# Shaping a minibinder against an Actinomycetes peptidase

A tyrosine, sharing a helix with a pair of leucines, marks this site on a peptidase from an Actinomycetes bacterium. Aromatic and charged residues surround it, and a 66-residue minibinder meets them with two helices. Every structure and binding outcome here is a computational prediction, with no laboratory measurement behind it.

Target sequence: MTLRVTSKHVEAILEQSRVEYPDECCGVILGPEGSDRAEILKPMINAAHSPTFYEFDSKDLLALYRDAEDNSQEIVVVYHSHTETEAYPSRTDIAYASEPNAHYVLVSTRKEIAPENEFRSYRIIDGVVSEEDVEIVEVL

Starting binder: MKKFLESAGRYFDGTVNQDFTMFVDAVLYSDKTLEEAYKEFQKRLSDFSNKFFKDLYEELIIIQNQ

A model of the two together, with the target as the first chain:
């Protein structure tokens, strides 16, 4: 499996993670239903306001679902940041992964993290985590 | 509406609550109005102050009025 993502979106997500530090940031990338194209970046508020946990506010998430359905879109990527740990989903992240068809992206703001480890992508299906390649493109 | 309700169900902490399922069935497959289904669902729960269900009802009103 490979996630195709634009350099513009990668840079925006990394910037969001640095701006919101020491809190975890979160959001999604939407795309046309069935396309697996990560087209529309939607940064979202971490309702937990926490450096170790993220949570979508239910009103924000339900409105996102409604808007996506109205536009024949779906969630292609769910992302959040880790502030002091590697970009790997925690036990809690795995337990609460509710979008099996989405790519789960983690970014890390941990000090001295190697650049190749800052932005990673996973599939989380029935509690099973598998890492996938990330292909950074200019055009989807 | 069905796809929206399926998405909302996935958000519900990995466990499909029987009461949520009954509410969804009332909304999708019964002759009840959305308001009738929501009020009946509230009667079944001793505490319907859960933000999720209130937010869900409000979004369903928007969908219905589009």
């Amino acid at each position: 499996m490979t996630l195709r993502v634009t350099s513009k979106h990668v840079e925006a997500i990394l910037e969001q993670s640095r701006v919101e530090y020491p809190d975890e940031c979160c959001g999604v990338i939407l795309g046309p239903e069935g396309s697996d194209r990560a087209e529309i970046l939607k940064p979202m508020i971490n309702a937990a306001h926490s450096p170790t946990f993220y949570e979508f506010d239910s009103k924000d998430l339900l409105a996102l679902y409604r808007d996506a359905e109205d536009n024949s879109q779906e969630i292609v990527v769910v992302y959040h940041s880790h502030t002091e740990t590697e970009a790997y989903p925690s036990r809690t992240d795995i337990a609460y992964a509710s979008e099996p068809n989405a790519h789960y992206v983690l970014v890390s703001t941990r000090k001295e993290i190697a650049p190749e480890n800052e932005f990673r992508s996973y599939r989380i299906i029935d509690g099973v985590v598998s890492e996938e390649d990330v292909e950074i493109v200019e055009v989807l | 509406m069905k796809k929206f309700l399926e998405s909302a169900g996935r958000y519900f902490d990995g466990t499909v609550n029987q009461d949520f399922t009954m509410f969804v069935d009332a909304v999708l497959y019964s002759d009840k109005t959305l308001e009738e289904a929501y009020k009946e669902f509230q009667k079944r729960l001793s505490d319907f102050s859960n933000k999720f269900f209130k937010d869900l009802y409000e979004e369903l009103i928007i969908i219905q009025n589009q």

Each round mutates the current lead, meaning the best binder so far.

## Round 1: Ala8Met

Predicted affinity rises sharply with Ala8Met, in helix 1, and this variant becomes the current lead. Alanine only grazes the target's Leu62 and Tyr65, whereas methionine packs against Leu61 and Leu62, probably filling hydrophobic space that a methyl group cannot. The pose also shifts: binder Arg10 and Tyr11 gain contacts with target Ser98 and Phe56, respectively, while binder Phe52 and Leu56 leave target Leu62.

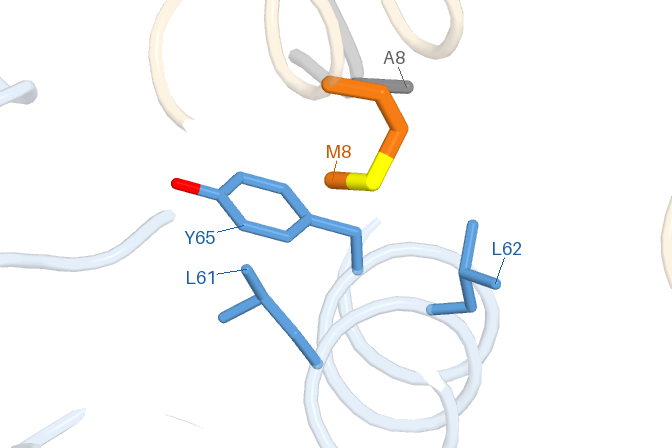
Ala8Met beside target Leu61, Leu62 and Tyr65, with the old side chain gray, the new one orange and target residues blue. Only one of the repeated predictions is pictured each time, with dashes for its possible hydrogen bonds; some don't hold up in repeat predictions, and the text doesn't count them.

## Round 2: Gln18Met

Gln18Met, further along helix 1, is predicted to bind far worse. Glutamine hydrogen-bonds to target Glu55 and rests against Tyr96; with methionine, the binder cannot be placed reliably. Methionine's side chain cannot donate that hydrogen bond, a plausible cause.

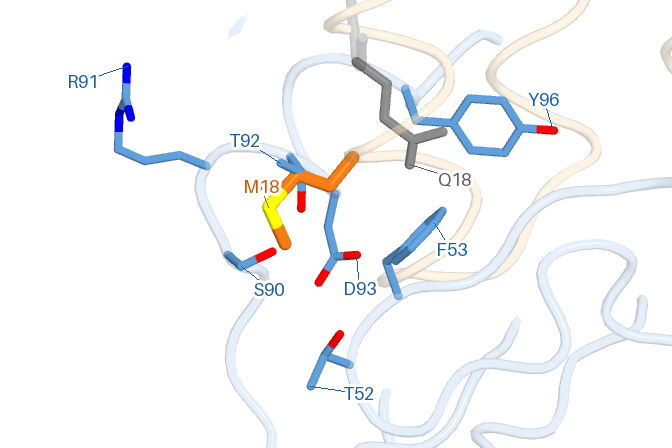
Gln18Met overlaid on the lead's pose, near target Phe53, Thr92 and Tyr96.

## Round 3: Glu59Lys

Reversing a charge in helix 2 with Glu59Lys is predicted to be very harmful. Glutamate lies against target Leu62 and forms a salt bridge with Arg66. Lysine would probably repel that arginine, and no dependable pose emerges.

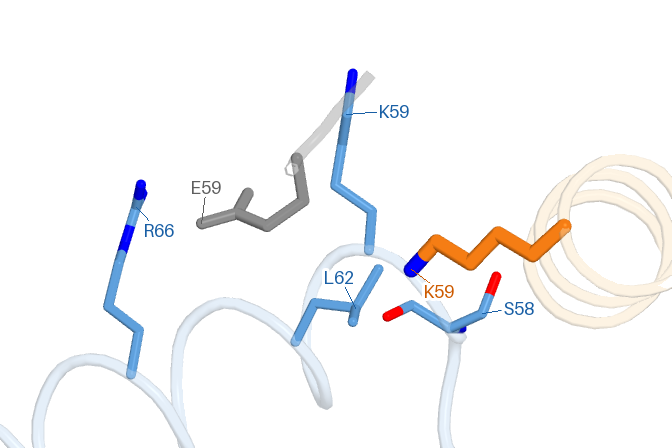
Glu59Lys overlaid on the lead's pose, near target Leu62 and Arg66.

## Round 4: Asp25Gln

With Asp25Gln, in helix 1, predicted affinity falls steeply. Aspartate forms a salt bridge with target Arg91, which neutral glutamine cannot do. The variant's placement is uncertain, suggesting that this charge pair helps position the helix.

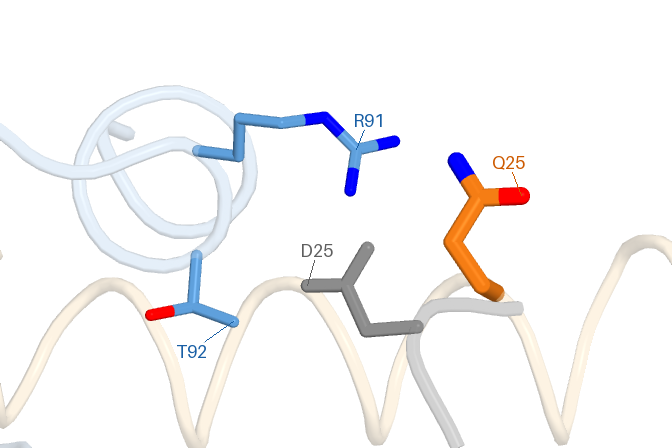
Asp25Gln overlaid on the lead's pose, near target Arg91 and Thr92.

## Round 5: Lys3Arg

Lys3Arg keeps the charge early in helix 1, yet is predicted to bind much worse. The lysine pairs with target Glu33 in the starting design but has no steady partner in the current lead. The arginine variant lacks a reliable pose, for reasons the contacts do not reveal.

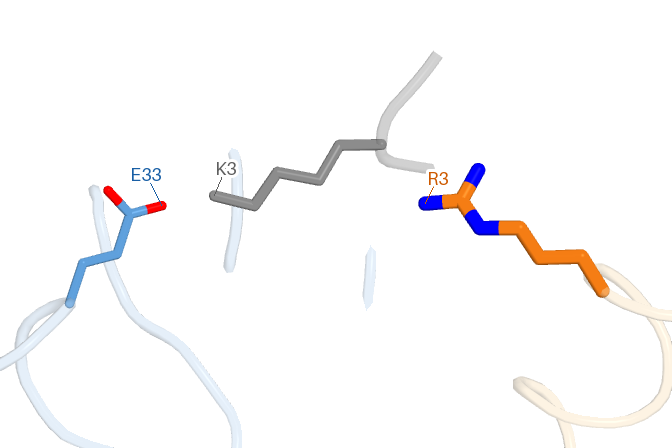
Lys3Arg overlaid on the lead's pose, near target Glu33.

## Round 6: Phe4Tyr

Next door, Phe4Tyr causes a large fall in predicted affinity. Phenylalanine sits against target Leu62 and Tyr65, while the tyrosine variant finds no convincing placement. The added hydroxyl lengthens a rigid side chain, perhaps beyond what this spot accommodates.

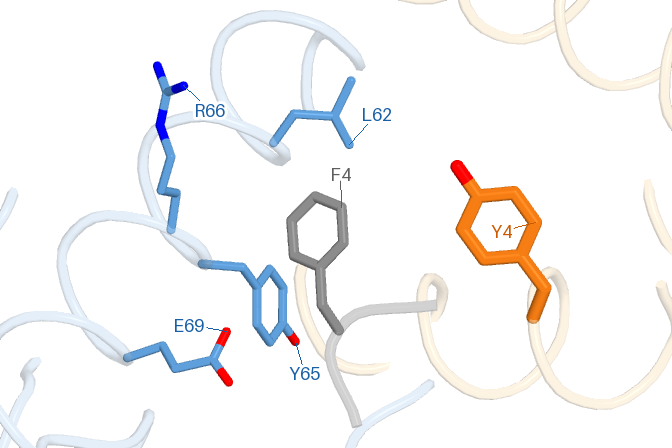
Phe4Tyr overlaid on the lead's pose, near target Leu62, Tyr65, Arg66 and Glu69.

## Round 7: Gln66Leu

Gln66Leu, at the binder's C-terminus, is predicted to be very harmful. The glutamine has no lasting target contact in the current lead, yet making it hydrophobic leaves the complex uncertain. The contacts offer no explanation.

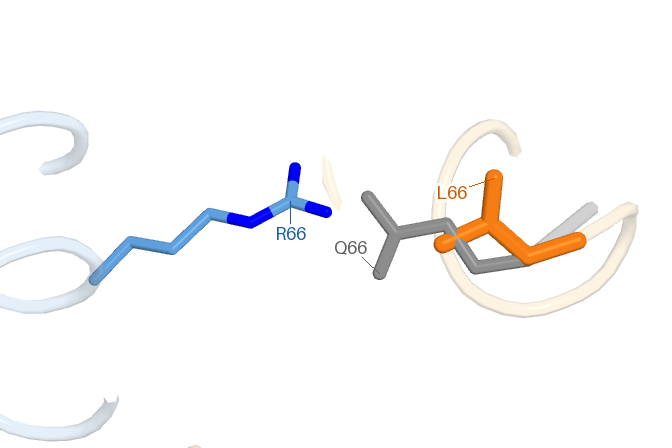
Binder mutation Gln66Leu beside the target's Arg66.

## Round 8: Asp13Glu

Asp13Glu, in helix 1, is predicted to be helpful and joins Ala8Met in the current lead. Neither acid touches the target steadily, so the extra methylene presumably acts indirectly, perhaps because glutamate favors helices more than aspartate does.

Elsewhere, binder Met8 gains packing against target Ser58, and binder Tyr11 a hydrogen bond to target Glu99. Binder Asp19 no longer sits near the like-charged target Glu55, though binder Phe4 loses touch with target Tyr65.

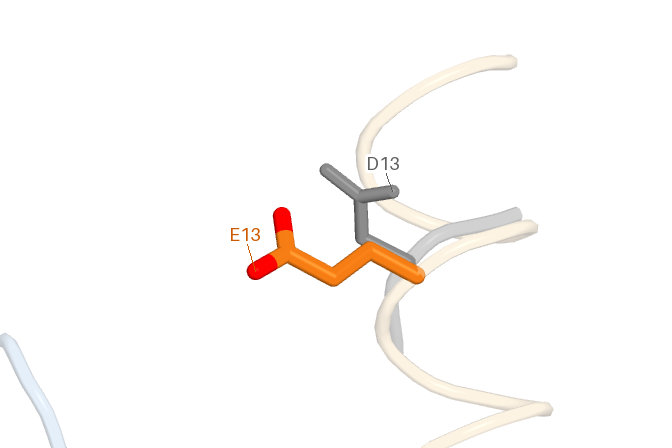
Asp13Glu, with no target residue close enough to draw.

## Round 9: Gly14Ala

Predicted affinity falls with Gly14Ala. This helix 1 glycine just brushes target Ala95, Tyr96 and Ser98. Alanine packs against Tyr96 and Ser98, but binder Met8 loses target Leu61, and the backbone of binder Arg10 loses its hydrogen bond to Ser98. Even a methyl group may nudge the helix out of position.

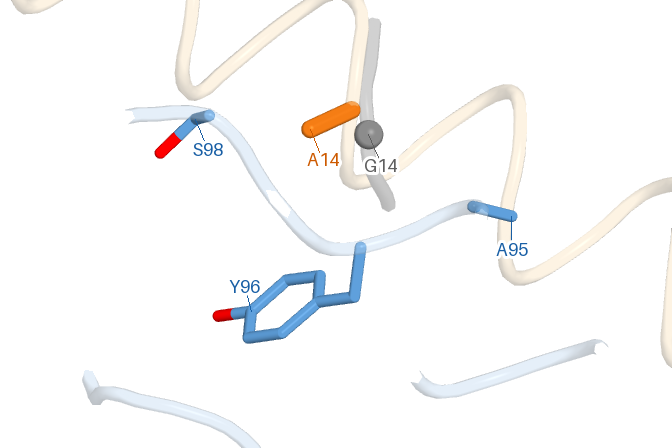
Gly14Ala beside target Ala95, Tyr96 and Ser98.

## Round 10: Met1Arg

With Met1Arg at its N-terminus, the binder is predicted to bind far worse. Methionine makes no persistent target contact in the current lead, and the charged replacement yields no trustworthy pose. No lost interaction accounts for this.

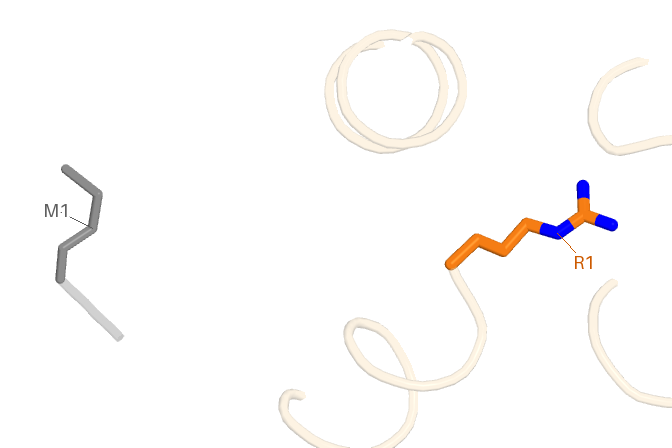
Met1Arg overlaid on the lead's pose, with no target residue close enough to draw.

## Round 11: Tyr11Gly

Removing a helix 1 side chain with Tyr11Gly is predicted to be harmful. Tyrosine nestles among target Phe56, Leu61, Tyr65, Tyr96, Ser98 and Glu99, hydrogen-bonding to the last. Glycine scarcely reaches Leu61 and Ser98, probably leaving a cavity, and binder Gln18 also loses its hold on target Phe53 and Glu55.

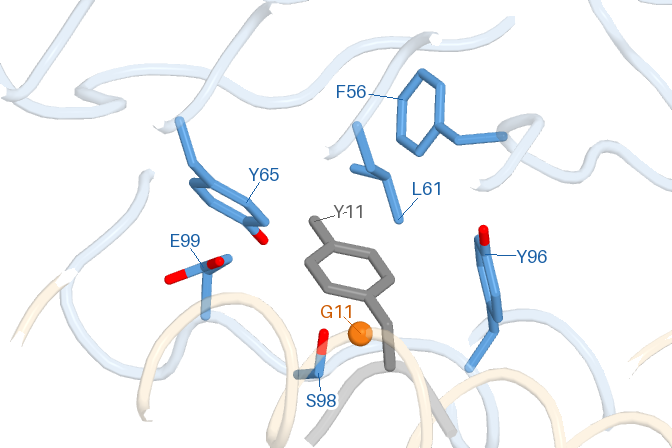
Tyr11Gly among target Phe56, Leu61, Tyr65, Tyr96, Ser98 and Glu99.

## Round 12: Gly14Tyr

The Gly14Tyr variant is predicted to bind worse. Where glycine makes only glancing contact, the ring lies against target Tyr96, Ala97 and Ser98. However, binder Tyr11 parts from target Phe56, and binder Arg10 again loses its backbone hydrogen bond. New packing seems to come at the neighbors' expense.

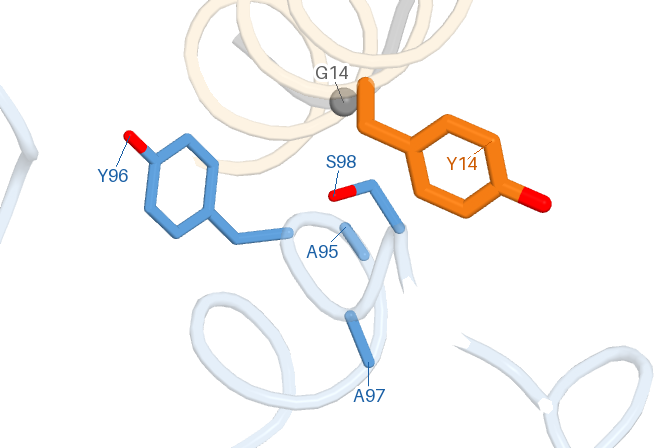
Gly14Tyr beside target Ala95, Tyr96, Ala97 and Ser98.

## Round 13: Thr15Asn

Thr15Asn, in helix 1, sends predicted affinity sharply down. Threonine only skims target Glu55 and Tyr96, and with asparagine the binder has no well-defined placement. Such light contacts do not explain so large a loss.

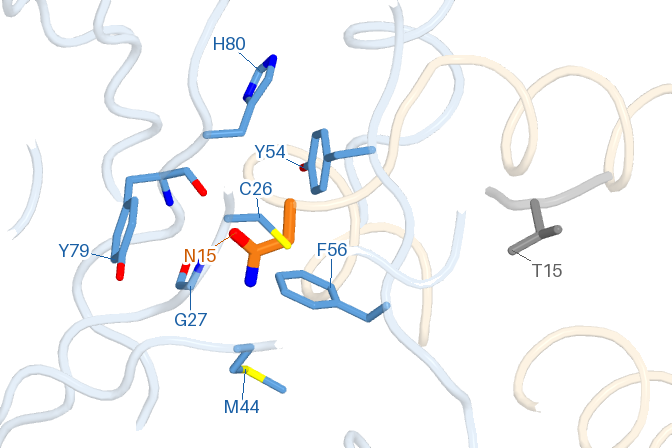
Thr15Asn overlaid on the lead's pose, with target residues including Tyr54, Phe56 and Tyr79.

## Round 14: Tyr11Arg

Tyr11Arg is predicted to bind worse. Arginine keeps most of tyrosine's packing partners, hydrogen-bonds to target Tyr65 and forms a salt bridge with Glu99. It misses target Tyr96, though, and binder Gln18 comes off target Phe53. This largely hydrophobic pocket appears to suit a ring better than a flexible, charged chain.

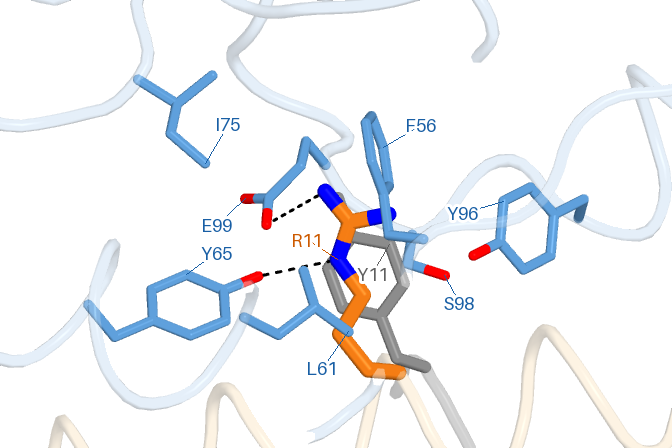
Tyr11Arg among target Phe56, Leu61, Tyr65, Tyr96 and Glu99.

## Round 15: Gly14Leu

A steep fall in predicted affinity follows Gly14Leu. Leucine presses on target Ser98, which glycine hardly touches, and binder Arg10 loses its hydrogen bonding to that serine. A new bond from binder Asn17 to the backbone of target Ala95 does not compensate. Alanine, tyrosine and leucine all fare worse than glycine, suggesting that the helix passes too close here for a side chain.

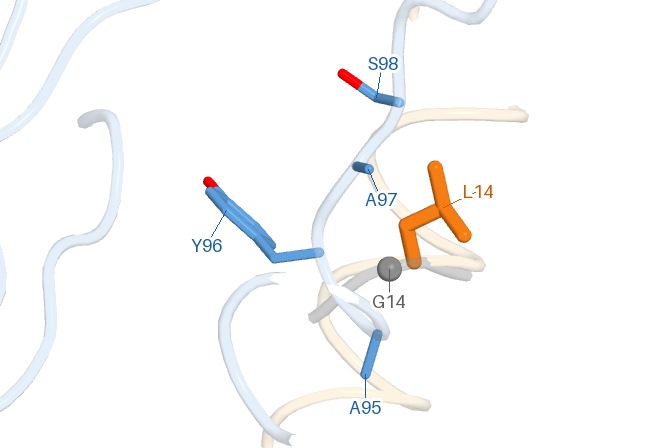
Gly14Leu beside target Ala95, Tyr96, Ala97 and Ser98.

## Round 16: Tyr11Phe

Tyr11Phe is predicted to be harmless but brings no gain, so the current lead keeps tyrosine. Phenylalanine gives up the hydrogen bond to target Glu99 and packs against Phe56, Ser58, Leu61 and Tyr96. Set beside glycine and arginine, it implies that the ring matters more than the hydroxyl. Binder Arg10's backbone hydrogen bond disappears here too, so that loss alone is unlikely to explain the results at position 14.

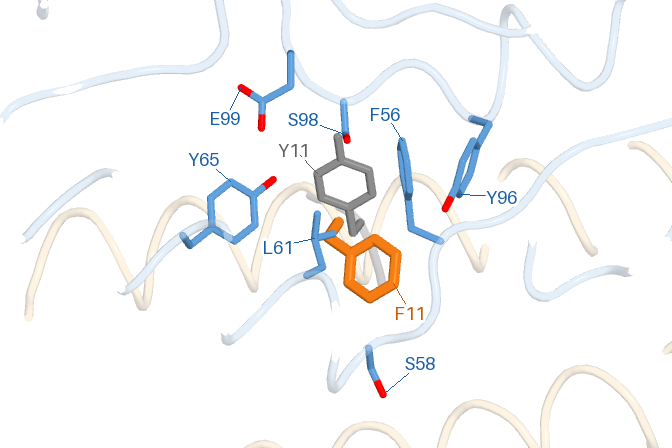
Tyr11Phe among target Phe56, Ser58, Leu61, Tyr96 and Glu99.

## Round 17: Phe4Asn

Predicted affinity is about unchanged by Phe4Asn, which is not carried forward. Packing against target Leu62 gives way to a hydrogen bond with Glu69, apparently an even trade. Since a smaller polar residue is tolerated, tyrosine's problem here is more likely shape than polarity.

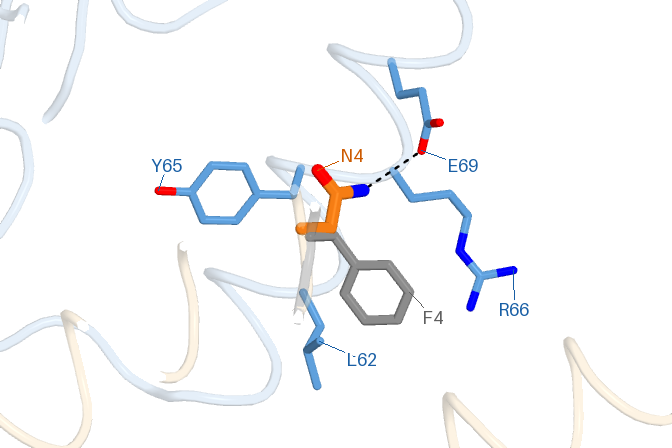
Phe4Asn beside target Leu62, Tyr65, Arg66 and Glu69.

## Round 18: Asp55His

Asp55His, in helix 2, is predicted to be harmful. Although close to the like-charged target Asp57, aspartate hydrogen-bonds to target Ser58 and the backbone of Lys59. Histidine retains only the packing against Lys59, and binder Met8 loses target Ser58 and Leu61. The hydrogen bonds seem to outweigh any repulsion.

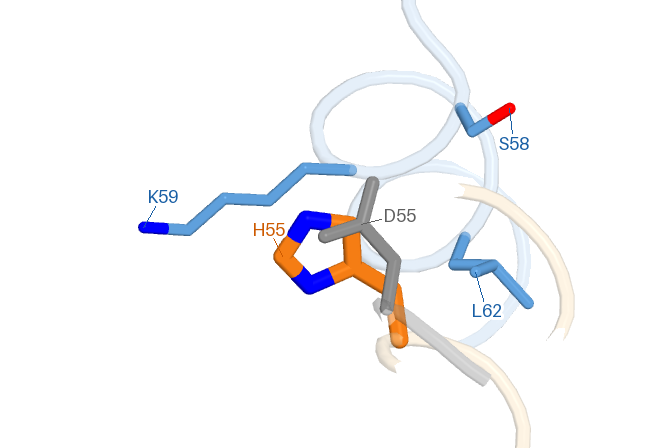
Asp55His beside target Ser58, Lys59 and Leu62.

## What this target wants from a binder

The best design is Ala8Met + Asp13Glu, predicted to bind far better than the start, with a confidently modelled interface.

Final binder: MKKFLESMGRYFEGTVNQDFTMFVDAVLYSDKTLEEAYKEFQKRLSDFSNKFFKDLYEELIIIQNQ

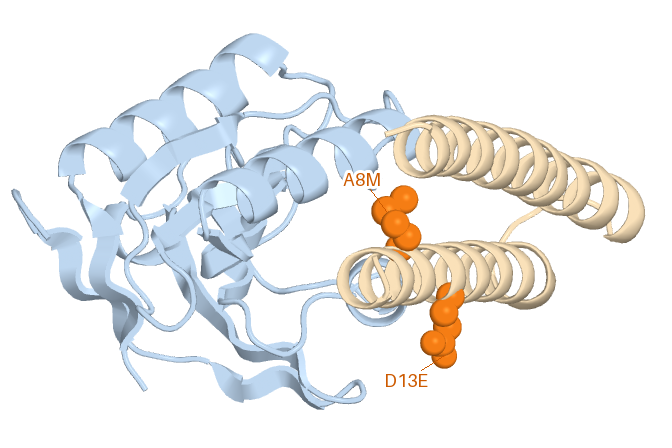
The final complex, with the target pale blue, the binder pale orange and the side chains from Ala8Met + Asp13Glu as orange spheres.

On helix 1, the predictions favor a long hydrophobic side chain at position 8, against target Leu61 and Leu62, and an aromatic ring at 11, near target Phe56 and Tyr96. They prefer glycine at 14 and, apparently for indirect reasons, glutamate at 13.

Around that core they favor matched polar partners: binder Gln18 with target Glu55, binder Asp55 with target Ser58 and the Lys59 backbone, and acids at 25 and 59 facing target Arg91 and Arg66. Position 4 accepts phenylalanine or asparagine, but not tyrosine.

The predictions argue against adding bulk at 14, removing the ring at 11 or breaking those polar pairs. They also favor leaving binder Met1, Lys3, Thr15 and Gln66 alone, although each is tested with only one replacement and the reasons remain unclear.